# Substitutions in a minibinder against dimethyladenosine transferase

Target, dimethyladenosine transferase: MTVSVIDTGPHQISRSVLVAAPVSDLFAIVADPRRHRELDGSGTVRATVSGPPRLAAGATFSVNMKAFGLPYRITSRVTAFEEDRLIEWRHPVGHRWRWQFSPESNGSTRVTETFDYSGMGRIKATIRYYDLIRAPKANAAGIEATLTQLQARYAPPGPTTT

Starting minibinder: MVENLTPEQVAELGAEILKNVFGIDPKYIPLEILKNPKVVEALVAVMLEVFKAIYKEEFPDDPEKAEKEAKKMLKKFIEKFKEQQ

Structure prediction before any mutation:
Amino acid sequence: MTVSVIDTGPHQISRSVLVAAPVSDLFAIVADPRRHRELDGSGTVRATVSGPPRLAAGATFSVNMKAFGLPYRITSRVTAFEEDRLIEWRHPVGHRWRWQFSPESNGSTRVTETFDYSGMGRIKATIRYYDLIRAPKANAAGIEATLTQLQARYAPPGPTTT
Amino acid sequence: MVENLTPEQVAELGAEILKNVFGIDPKYIPLEILKNPKVVEALVAVMLEVFKAIYKEEFPDDPEKAEKEAKKMLKKFIEKFKEQQ
Repeated sequence: MTVSVIDTGPHQISRSVLVAAPVSDLFAIVADPRRHRELDGSGTVRATVSGPPRLAAGATFSVNMKAFGLPYRITSRVTAFEEDRLIEWRHPVGHRWRWQFSPESNGSTRVTETFDYSGMGRIKATIRYYDLIRAPKANAAGIEATLTQLQARYAPPGPTTT
Repeated sequence: MVENLTPEQVAELGAEILKNVFGIDPKYIPLEILKNPKVVEALVAVMLEVFKAIYKEEFPDDPEKAEKEAKKMLKKFIEKFKEQQ
């Protein structure tokens, strides 16, 4: 159960894992914004989501957030969508989350998650600030944790022999 | 807006912004970086741009209102954080 480092270009953090599940099962989780909490190990984000029951090209979805008792909403826009292969959305700050799926002949799926902050030119110095605060390192660890949990969720049951 | 905070309070504010605004798990960021008020002031400035983007979606034909609401939300966020210290 090994998360692989993938080089996808500058200002991108990509990790890949093999998951013992059909591509349609894994894609369906990411395509349903109400299921994104299943991919978030922190568990502190409010789960209330508005948007379509399934994402599509150009769709938006919003997550109701709360910090210090103050409600606010984060709305993301789907910027790429290819059934059973690719979902990408843009956060309001400009970074993108990208999920890629590649089915393998044994019924498993290679899942790649990317944090892409290369296209944030509209918000001054955001790339520099992300690098300064080591956001790529933090997101790399978060992606690895998410992909590890996803792989473990579908791992075949195997008794541990002493 | 981070004046009068201890380094520990600065780090807590930075962690809350990273988690709730940027979706970044703060446990993976070195504490000494988050204790730097200059780093957290930059995060606050970027948080303002995030709220501007949020309110532009809500008020697409009134950019002055969107900016005003964003500044108001940022101010409330900082005030609520300070009240809980």

All structures and outcomes described here are computed predictions, without experimental confirmation.

## E12K+I29V+Q84S

E12K+I29V+Q84S is expected to leave binding about as it is. In the binder's loop, I29 rests against target A138, whereas the smaller V29 meets target I133 and R134. In helix 4, serine keeps little of the contact that Q84 makes with target F68, and position 12 has no lasting target contact with either charge. These changes may be minor or may offset one another. The starting design is retained.

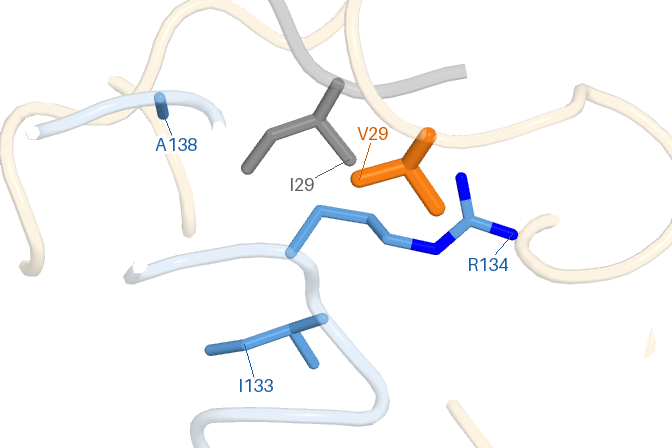
Binder I29V near target I133, R134 and A138, with the old side chain in gray, the new one in orange and target residues in blue. Here and below, any dashes link polar atoms that lie close in one sampled model; the text counts only contacts that most of the models share.

## F51Y+K76L+F81L

F51Y+K76L+F81L, within the binding region, is predicted to disfavor binding. Each side chain keeps its partner: position 51 in helix 3 meets target Y72, while positions 76 and 81 in helix 4 meet target L70 and F68, respectively. Binder M73 loses contact with target Y72, but the contacts do not reveal which substitution is costly. None is carried forward.

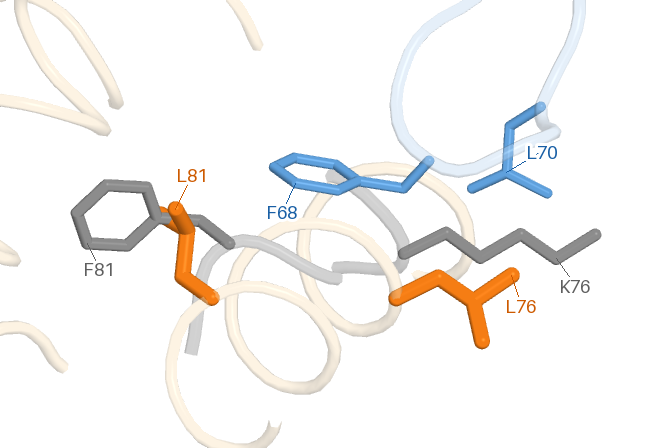
Binder F81L and K76L beside target F68 and L70.

## F22Y+Y28T

Relative to the starting design, F22Y+Y28T weakens the modelled association and is set aside. Binder F22, at the end of helix 1, lies against target V93 and Y130, and tyrosine keeps only Y130. In the following loop, Y28 spans target A138 and A141, while threonine reaches only A138. An added hydroxyl in a largely nonpolar site and the loss of a broad ring over small alanines are both plausible costs.

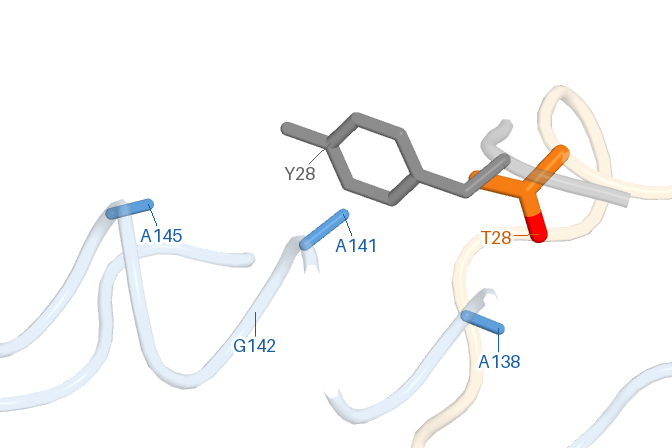
Binder Y28T with target A138, A141, G142 and A145.

## V50L

The V50L mutant, modelled in complex with the target, appears to be a stronger binder. Valine at this helix 3 position contacts only target V93, whereas leucine also reaches target I74 and P92. The longer aliphatic side chain probably fills a hydrophobic recess that valine leaves partly empty. This mutant becomes the best design so far.

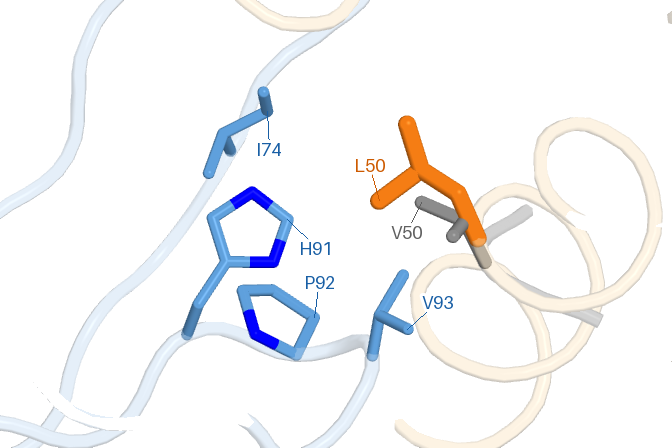
Binder V50L among target I74, H91, P92 and V93.

## E12K+D25N

The predicted affinity of E12K+D25N improves on that of the best design so far. Binder loop residue D25 has no stable partner on the target, but N25 sits against target S42 and hydrogen-bonds to its backbone. Unlike aspartate, asparagine can donate a hydrogen bond to a backbone carbonyl. Position 12 in helix 1 still makes no consistent contact, so the new bond is an appealing explanation, although a longer-range effect of the charge changes cannot be excluded. Both substitutions are carried forward.

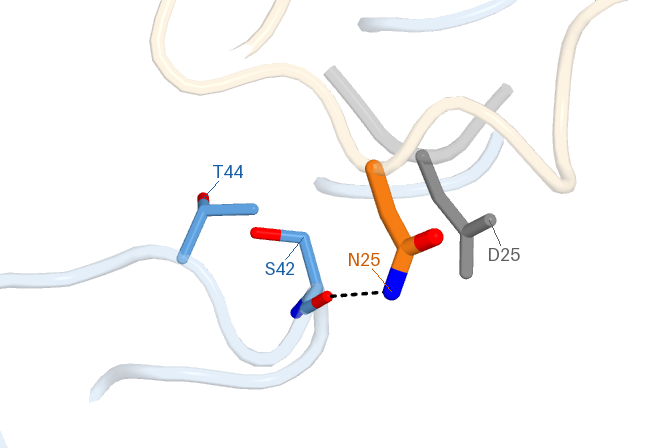
Binder D25N beside target S42 and T44.

## G23H+M47Q+F81L

Relative to the best design so far, G23H+M47Q+F81L seems to favor complex formation in the prediction. Binder loop residue G23 offers only a backbone hydrogen bond to target T44. H23 bonds to target S42 through its backbone and to T44 through its side chain, and nestles against target T44, V45 and W97. In helix 3, Q47 grazes target Y72, where M47 has no persistent contact, and L81 takes over the contact of F81 with target F68.

Nearby, binder K19, V21 and F22 gain contacts with target T44, H95 and F115, respectively, while some contacts with target Y129, I133 and R134 are lost. Histidine, a ring that can also hydrogen-bond, seems well suited to its partly polar site, but its contribution is not isolated. All three substitutions are kept.

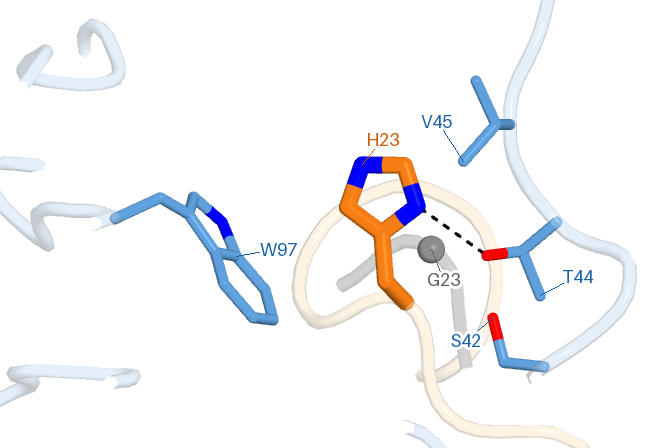
Binder G23H with target S42, T44, V45 and W97.

## H23G+V46I

H23G+V46I is expected to weaken binding and is not kept. Glycine makes backbone hydrogen bonds to target S42 and T44 but gives up the histidine's side-chain contacts with T44, V45 and W97. In helix 3, V46 touches target M120, I123 and T126, whereas the larger isoleucine touches only T126. The result fits a useful role for the histidine ring, though a poorer fit at position 46 could also account for it.

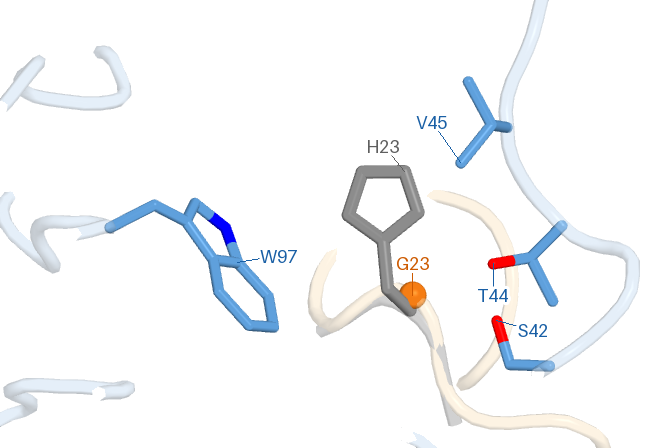
Binder H23G with target S42, T44, V45 and W97.

## F22M+I33V+Q47V

Within the binding region, F22M+I33V+Q47V is predicted to strongly disfavor binding. Binder F22 now lies among target F115, M120 and Y130, with a backbone hydrogen bond to target N139. Methionine keeps only Y130 and adds target I133. In helix 2, I33V trades target I133 for R134, and V47 loses the faint contact with target Y72. Binder E16, K19 and N20 also lose or change partners, suggesting that helix 1 sits differently, perhaps for want of the aromatic ring. The mutant is discarded.

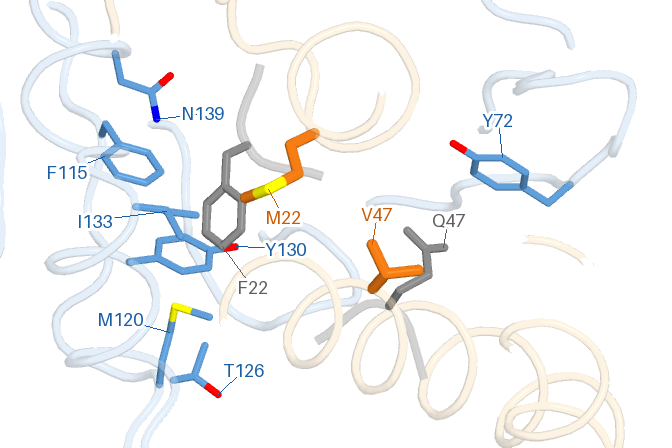
Binder F22M and Q47V with target residues including Y72, F115, M120, Y130, I133 and N139.

## L13R+K38L

Compared with the best design so far, L13R+K38L greatly weakens the computed association and is rejected. Position 13 in helix 1 only skims target F68, as either leucine or arginine. Position 38 in helix 3 exchanges a marginal contact with target Y129 for one with L132. These contacts do not explain so large a decline. Binder E16, K19 and N20 lose target A67, T44 and M65, respectively, which suggests an indirect effect on the placement of helix 1.

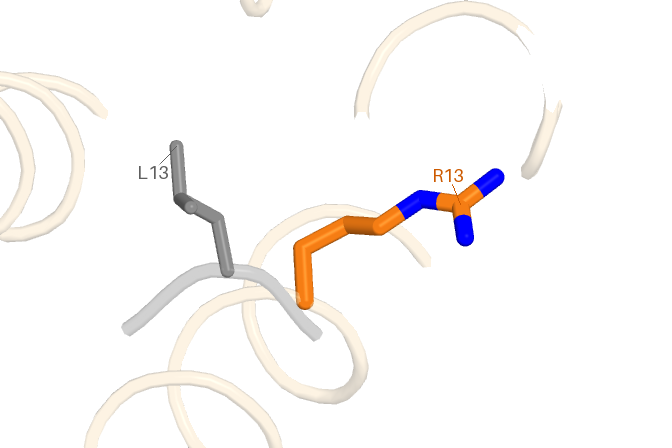
Binder L13R, with the old binder superimposed on the new pose and no target residue near enough to draw.

## I33V

Modelled with the target, the I33V mutant seems to bind about as well as the best design so far. Both side chains contact target I133, so the extra methyl group of isoleucine appears dispensable. The large decline of F22M+I33V+Q47V therefore more likely stems from its other substitutions or from the combination. The binder retains I33.

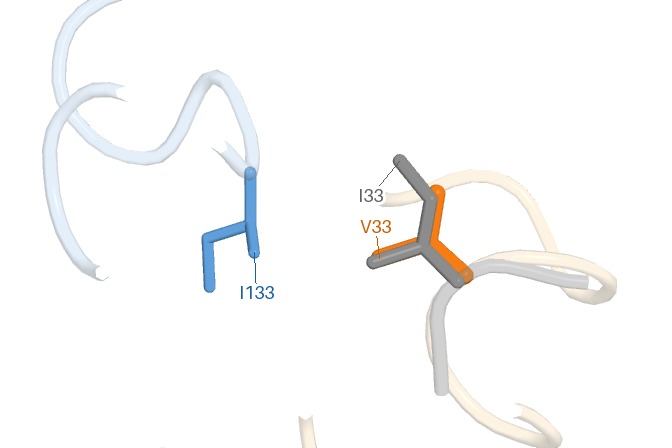
Binder I33V beside target I133.

## Y28F+F51I

The predicted affinity of Y28F+F51I falls far below that of the best design so far. Before the change, binder Y28 covers target A138 and A141, and binder F51 meets target Y72. The mutant cannot be placed reliably on the target, so its contacts are unknown. Loss of the hydroxyl at position 28 or of the aromatic pairing at position 51 may matter, and neither substitution is kept.

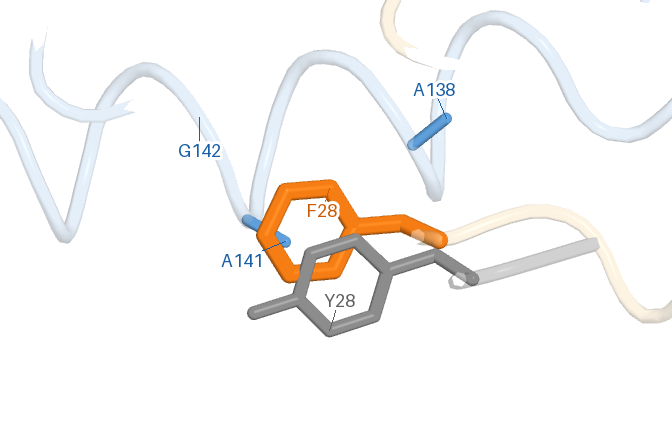
Binder Y28F with target A138, A141 and G142.

## F22M+M73W+K80I

Relative to the best design so far, F22M+M73W+K80I seems to strongly disfavor formation of the modelled complex. Helix 4 gains contacts: W73 keeps target L70, adds target A67 and Y72, and hydrogen-bonds to the backbone of target P71, while I80 reaches target L70 as well as F68. M22, however, retains only target Y130, and binder V21 and H23 lose their backbone hydrogen bonds to target H95 and S42. Both mutants containing F22M fare much worse, which implicates the loss of this ring without isolating it. The mutant is dropped.

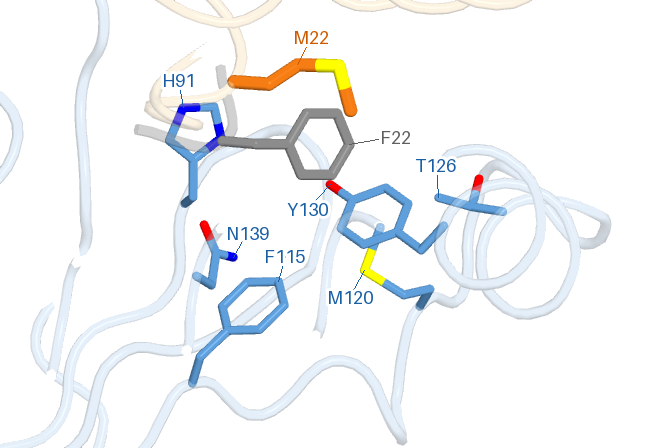
Binder F22M among target H91, F115, M120, T126, Y130 and N139.

## K80I

K80I alone is expected to weaken binding. Binder K80 lies against target F68, and isoleucine adds target L70, so the contacts do not account for the decline. Lysine may suit this position because its flexible chain can lean on the ring while its charge stays in water. K80I may thus contribute to the previous mutant's larger loss, and K80 is retained.

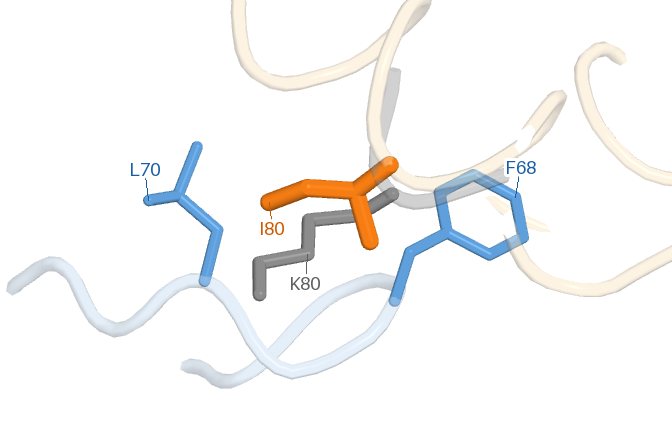
Binder K80I beside target F68 and L70.

## L18A+A53L

L18A+A53L, in the binding region, disfavors binding in the prediction and is not adopted. In helix 3, A53 fits closely against target P92, whereas leucine only brushes P92 and R122, perhaps because there is little room. Position 18 in helix 1 stays marginally in touch with target I133, but shortening it could loosen the binder's own core. Consistent with a shift in that helix, binder F22 exchanges target F115 for T126 and I133.

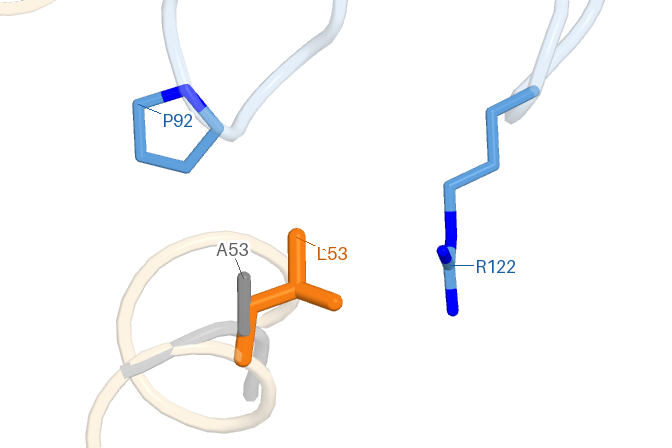
Binder A53L near target P92 and R122.

## Q47M+M73K

Against the best design so far, Q47M+M73K sharply weakens the predicted association and is not kept. Restoring M47 removes the slight contact with target Y72. In helix 4, M73 rests on target L70, which lysine scarcely reaches, and a charge may be poorly tolerated beside this nonpolar side chain. The disturbance extends further, as binder F22 loses target M120 and its bond to N139, and binder H23 loses its bond to target T44.

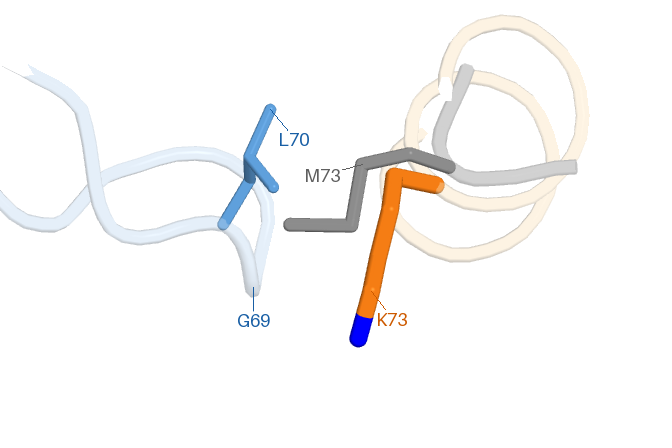
Binder M73K near target G69 and L70, with the old binder superimposed on the new pose.

## E12K+G23H+D25N+M47Q+V50L+F81L

The best design overall carries these six substitutions. It is predicted to bind far better than the starting design, and its interface is modelled with confidence.

Final sequence: MVENLTPEQVAKLGAEILKNVFHINPKYIPLEILKNPKVVEALVAVQLELFKAIYKEEFPDDPEKAEKEAKKMLKKFIEKLKEQQ

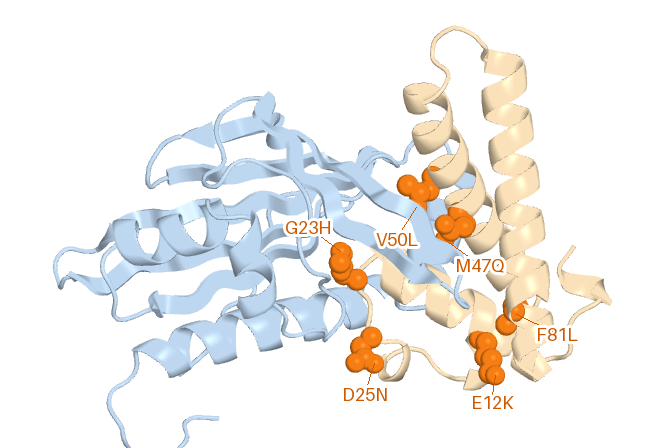
The whole final complex, with the target in pale blue, the binder in pale orange and side chains that differ from the start as orange spheres.

The predictions favor a broad hydrophobic interface alongside a hydrogen-bonding loop. They favor phenylalanine at binder position 22, among target F115, M120 and Y130, and leucine at position 50, against target I74, H91, P92 and V93. V50L is the only gain traced to a single substitution. In the loop, the favored design has histidine at 23 and asparagine at 25, polar side chains that bond to target T44 and S42.

Around these positions, the favored binder keeps aromatic Y28 over target A138 and A141, aromatic F51 against target Y72, compact V46 by target M120, I123 and T126, and small A53 against target P92. Binder M73, F77, K80 and L81 cover the target's F68 and L70 patch.

The predictions argue against isoleucine at position 80. With less certainty, because the substitutions come in combinations, they also argue against replacing F22, H23, Y28 or F51, enlarging V46 or A53, shortening L18, or placing a positive charge at position 13 or 73. Extra contacts alone do not ensure better predicted binding, and most of the largest declines coincide with disrupted contacts along binder helix 1 and the loop that follows it.